# Designing a minibinder for a DUF1273 protein

The target is a DUF1273 domain-containing protein from Bacillota, possibly a single domain of it.

Target sequence: MRHETCCFTGHRPNKLPSGWLQDDTECAPLRRALRTAIVQAADNGYRRFISGMAQGIDTWAAEEVLDLQSHGRDVHLIAALPCPNQAIRWSVKARLRLNTLLAEADEVYTVCDEYTPFCMGARNLWMVERSSLLIAVFDGSKGGTANTISHAERFGLDIVRINPNEVINRQGG

The site spans a helix running through R95 to E104, a loop carrying P84, N85 and I88, and strand residues L81 and V108. The binder has 67 residues, and all higher residue numbers below belong to the target.

Starting binder: MRRVKREFTVRSARGREYTAILYDNGALLLIRPDGSLFVVKDGRRAYNIPGEEARDAAQRALEEAER

All structures and effects here come from computation, not experiment. Each variant is made from the running best, initially the starting binder, and compared with it.

## The binder's sheet and adjoining loops

Is the Y23L/A27M/D42S variant a stronger binder than the running best? Y23 and A27, on neighbouring strands, rest against the target's A103, while loop residue D42 grazes D106 and E107.

Prediction: No, much weaker. The variant cannot be placed reliably on the target. Methionine may crowd a spot that suits alanine, though any of the three mutations could contribute.

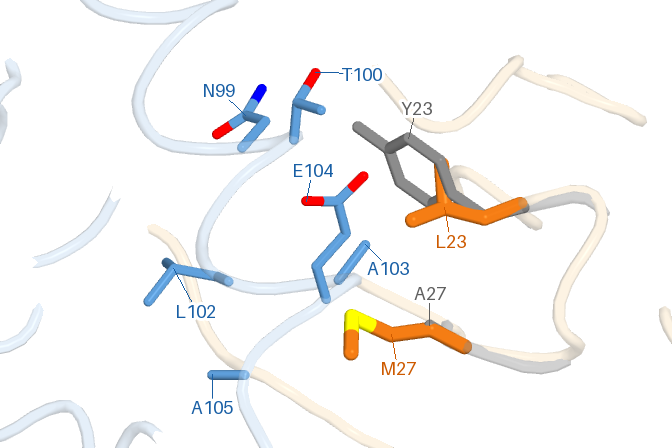
Y23L/A27M overlaid on the earlier pose near N99, A103 and E104, with old side chains gray, new ones orange and target residues blue. Dashes in these pictures mark polar contacts in a single prediction; the text follows the consensus of the predictions, so the two can differ.

After F38E/D42Y, how well does this binder bind? F38, on the fourth strand, lies against P84, and D42 brushes D106 and E107.

Prediction: Probably less well than before. Neither new residue keeps a lasting contact, and binder P50 leaves D113. A charged glutamate may be a poor neighbour for the nonpolar proline ring.

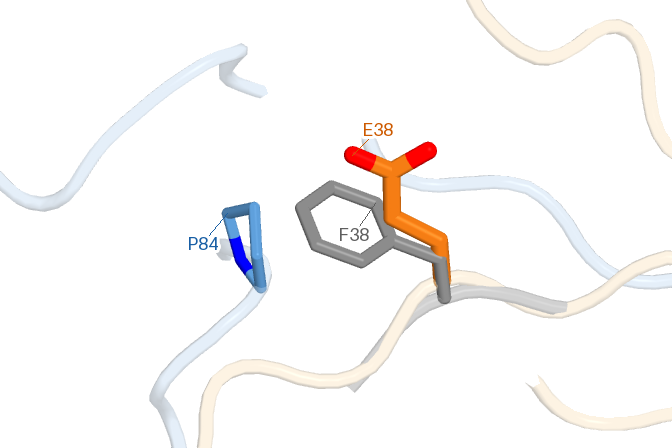
F38E beside the target's P84.

What's the effect of R2K/Y23S on binding? R2, in the N-terminal loop, leans on E104, and Y23 covers A103.

Prediction: Negative. Both shorter replacements only skim those partners. New contacts from M1 to A103 and K41 to V108 apparently fail to make up for the thinner coverage of the helix.

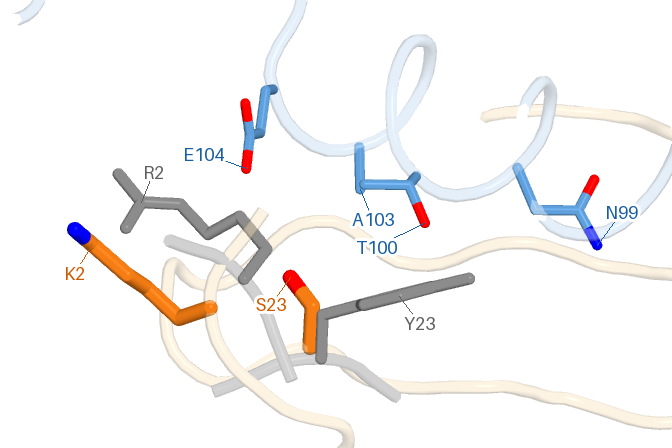
R2K/Y23S near the target's A103 and E104.

How would Y23F/R45L change the interaction with the target? Y23 sits against A103, while loop residue R45 has no lasting partner.

Prediction: It likely wouldn't change it. F23 meets both A103 and N99, and L45 stays out of contact. The tyrosine hydroxyl seems dispensable when the ring remains. The starting binder is still the running best.

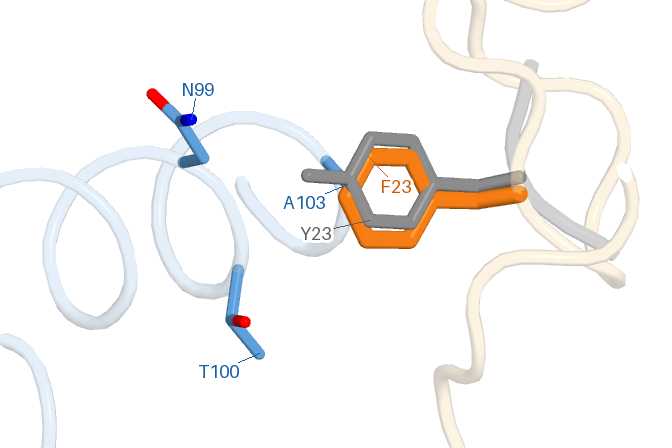
Y23F with the target's N99, T100 and A103.

What does Y23A/Y47I do to affinity? Besides Y23 on A103, this concerns loop residue Y47, which lies against V108 and hydrogen-bonds to its backbone.

Prediction: Lowers it. Neither replacement holds on to the target. Alanine is probably too short to reach the helix, and isoleucine has no side-chain group for a hydrogen bond.

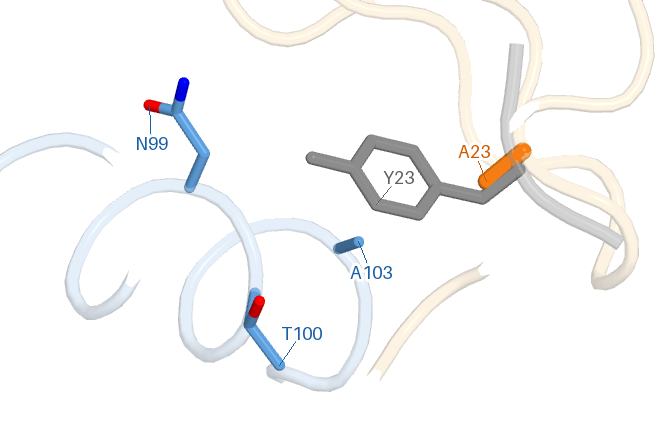
Y23A opposite the target's N99, T100 and A103.

Is Y23Q/A27N/Y47W stronger than the running best? Y23 and A27 share the A103 surface, and Y47 engages V108.

Prediction: No, far weaker. No dependable binding arrangement emerges. Two polar amides may suit the methyl group of A103 poorly, and tryptophan adds bulk while removing the hydroxyl.

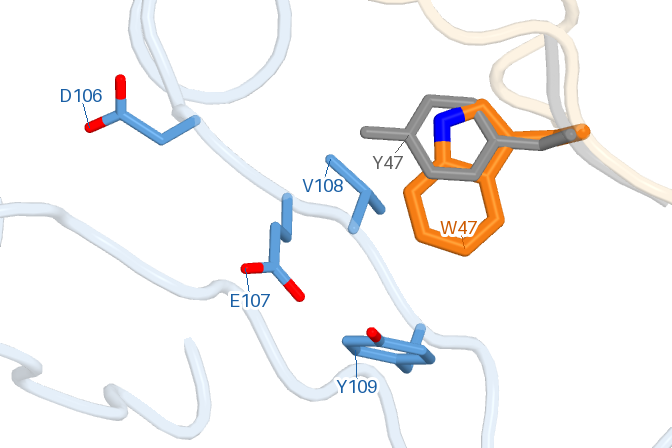
Y47W overlaid on the earlier pose, near the target's D106 to Y109.

## The fourth strand and the loops around it

After D34E/L37I/F38K, how well does this binder bind? Loop residue D34 grazes I88. L37 makes a backbone-to-backbone hydrogen bond with P84 and contacts L102, while F38 rests on P84.

Prediction: Probably much less well than before. The model finds no convincing placement. As with F38E, a charge beside P84 is a possible cause, but it is not tested alone.

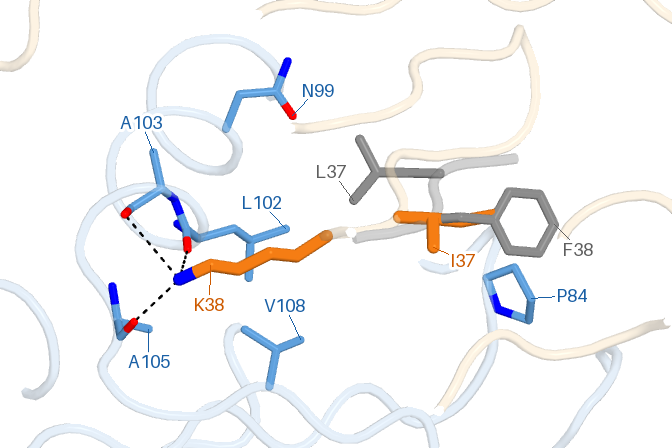
L37I/F38K near the target's P84, L102 and V108.

What's the effect of N25D/S36E on binding? Loop residue N25 hydrogen-bonds to the backbone of A103, and strand residue S36 nestles against P84.

Prediction: Negative, and strongly so. The binder's position becomes uncertain. Aspartate cannot donate a hydrogen bond as asparagine can, and two added negative charges may sit badly near the acidic E104 and D113.

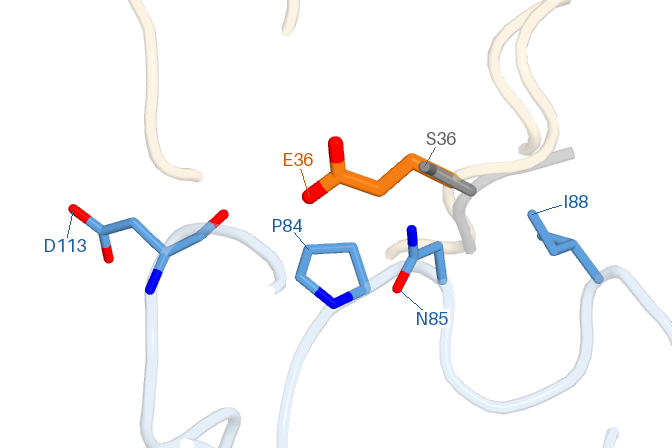
S36E overlaid on the earlier pose, near P84, N85, I88 and D113.

How would S36P/G51N/D56E change the interaction? S36 touches P84, whereas G51 and D56, in the binder's helix, have no regular target partners.

Prediction: It would weaken it greatly. No trustworthy complex results. Proline restricts the backbone and lacks an amide hydrogen, so it could distort the strand just before the L37 bond to P84.

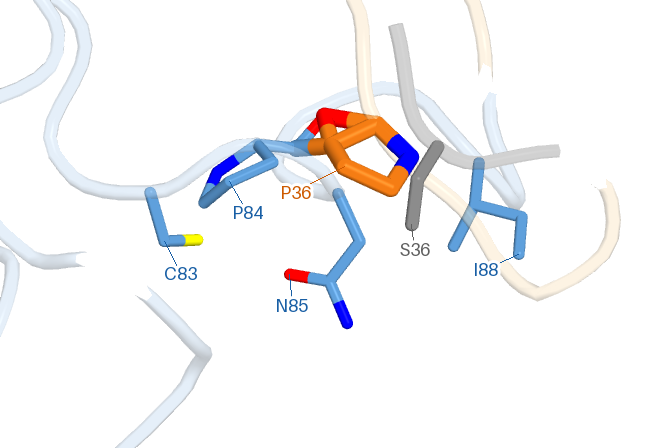
S36P near the target's C83, P84, N85 and I88.

What does M1F/R44Y/R45G do to affinity? All three lie in loops: M1 brushes E104, R44 lies against D106, and R45 makes no persistent contact.

Prediction: Lowers it sharply. The variant has no well-defined seat on the target. Removing two positive charges near D106 and E107 may hurt, or glycine may loosen the loop. The earlier R45L variant suggests that R45's charge alone is not essential.

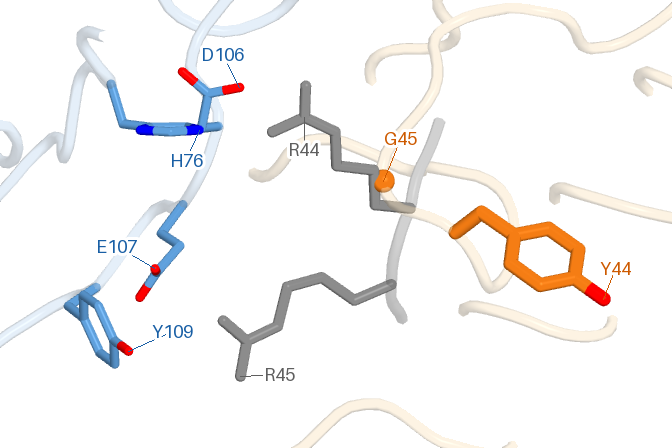
R44Y/R45G near the target's D106, E107 and Y109.

Is T9V/L37V/D42L a stronger binder than the running best? T9, on the first strand, has no stable contact. L37 bonds to the P84 backbone and meets L102, and D42 skims D106 and E107.

Prediction: Yes, stronger. V37 keeps both interactions, V9 and L42 have no lasting partners, and P50 leaves D113. These contacts don't explain the gain. Valine favors strands and may steady the sheet, and losing D42 may ease repulsion, although the earlier variants lacking it fare worse. All three mutations carry forward in the new running best.

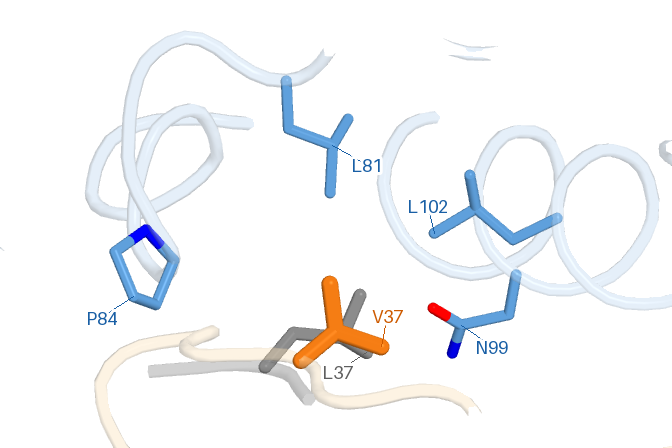
L37V with the target's L81, P84, N99 and L102.

## Contacts with the P84 loop and the helix end

After M1L/F38Y/K41R, how well does this binder bind? M1 grazes E104 and F38 rests on P84. In the running best, fourth-strand residue K41 hydrogen-bonds to the backbone of L102, A103 and A105.

Prediction: Probably less well than before. All three positions keep their contacts, so the cause is unclear. Lysine's compact charged tip may fit the carbonyls at the helix end better than arginine's broad, flat one.

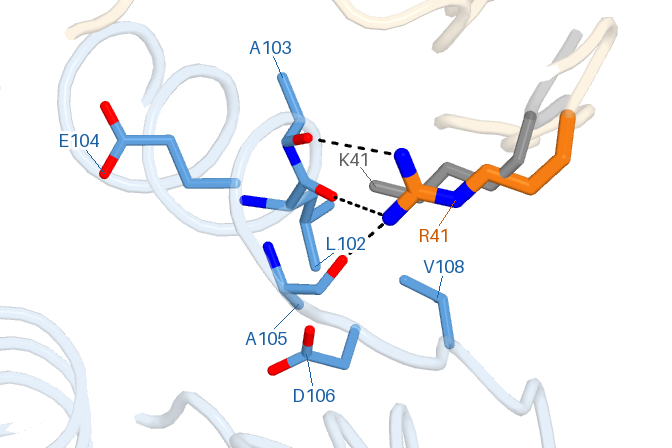
K41R beside the target's L102, A103 and A105.

What's the effect of D34N/K41R on binding? D34 now sits against I88, and K41 bonds to the backbone at the helix end.

Prediction: Negative. R41 retains those bonds, while N34 only brushes N85, I88 and R95. Neutralizing D34 may sacrifice attraction to R95, though K41R, shared with the previous variant, could also be responsible.

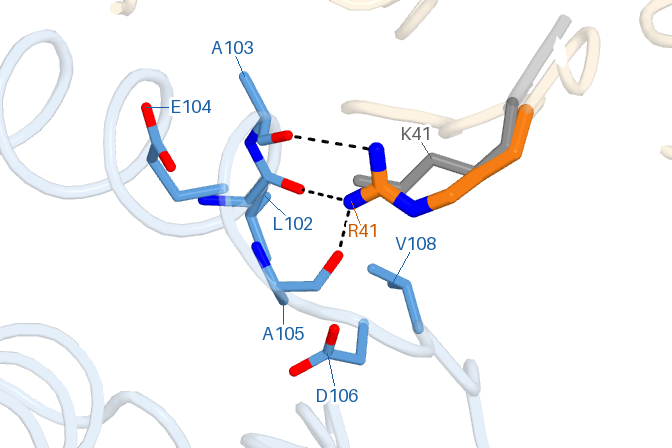
K41R with the target's L102 to D106 and V108.

How would G35L/F38V change the interaction? On the fourth strand, G35 lightly touches P84, N85 and R95, and F38 meets P84.

Prediction: It would weaken it. L35 reaches I88 and R95, but V38 is out of contact and V37 loses L102. A bulky side chain in place of glycine may shift the strand away from that hydrophobic partner.

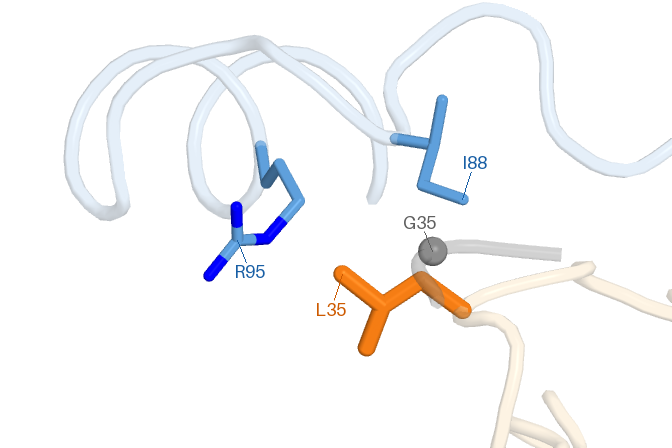
G35L with the target's I88 and R95.

What does S36P/K41R do to affinity? S36 adjoins P84, and K41 ties into the backbone of L102, A103 and A105.

Prediction: Lowers it greatly. The complex cannot be modelled with confidence. The other K41R variants keep a defined position and both S36P variants lose it, which points toward proline disrupting the strand.

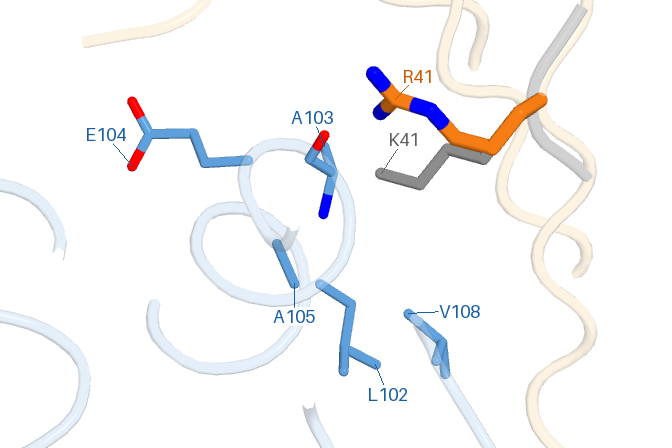
K41R overlaid on the earlier pose, near L102, A103 and A105.

Is A27T/S36H stronger than the running best? These small strand residues fit against A103 and P84, respectively.

Prediction: No, weaker. T27 keeps A103 and adds a hydrogen bond to its backbone, and H36 touches both P84 and N85. However, binder L29 loses contact with A103, so the larger side chains may prop the sheet away from the helix.

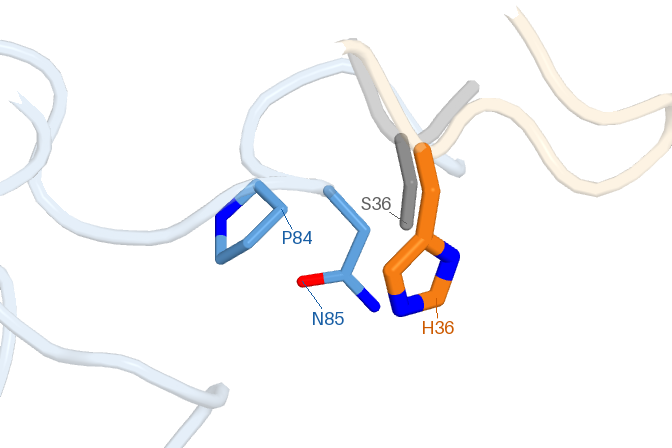
S36H with the target's P84 and N85.

After R2L/F38L, how well does this binder bind? R2 leans on E104, and F38 lies against P84.

Prediction: Probably better than before. L2 contacts both A103 and E104, while L38 has no lasting partner. Leucine at position 2 may extend the nonpolar cover over A103, though neither mutation is tested alone. The F38 contact with P84 appears expendable here. Both mutations carry forward in the new running best.

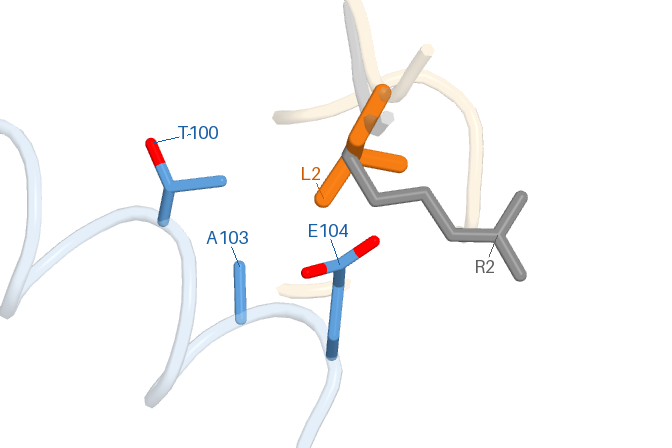
R2L with the target's T100, A103 and E104.

What's the effect of G26K/S36W/V39S on binding? G26, on the third strand, has no regular partner. S36 touches P84, and V39 sits against L102 and V108.

Prediction: Negative, by a wide margin. No credible placement is found. Serine removes a hydrophobic contact surface, tryptophan may crowd P84, and replacing glycine may strain the preceding turn. Their separate effects are unknown.

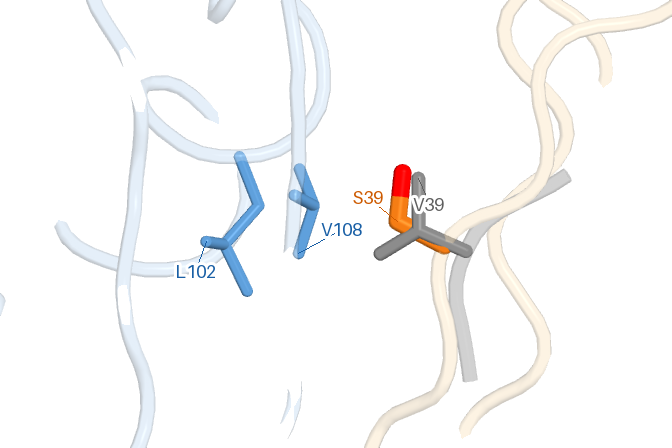
V39S with the target's L102 and V108.

## What this target wants

The best design overall carries R2L/T9V/L37V/F38L/D42L. It has a confidently modelled interface and is predicted to bind far better than the starting binder.

Final binder: MLRVKREFVVRSARGREYTAILYDNGALLLIRPDGSVLVVKLGRRAYNIPGEEARDAAQRALEEAER

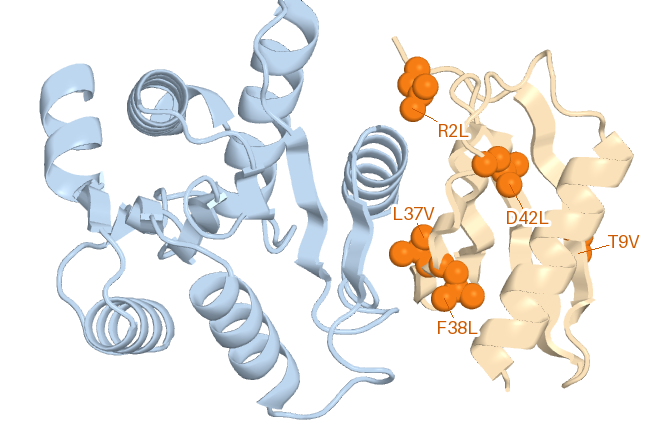
The final complex, with the target pale blue, the binder pale orange and side chains that differ from the start as orange spheres.

The predictions favor a largely nonpolar cover over the target's A103: leucine at binder positions 2 and 29, an aromatic ring at 23 and a small alanine at 27. On the fourth strand, they favor valines at 37 and 39 against L102, with V39 also reaching V108.

Hydrogen bonds surround this patch. Binder N25 bonds to the A103 backbone, K41 to the backbone of L102, A103 and A105, and the V37 backbone to P84. At the other end, the P33 backbone bonds to R95, and D34 bonds to N85 while resting on I88. Beside the P84 loop, the favored residues are small: glycine at 35 and serine at 36.

Because every variant combines mutations, the warnings apply to single positions only tentatively. The predictions argue against proline or bulk at 36, enlarging 27 or 35, losing the ring at 23, placing a charge at 38, putting serine at 39 and swapping K41 for arginine. They also give little reason to add a contact if it displaces one on L102 or A103.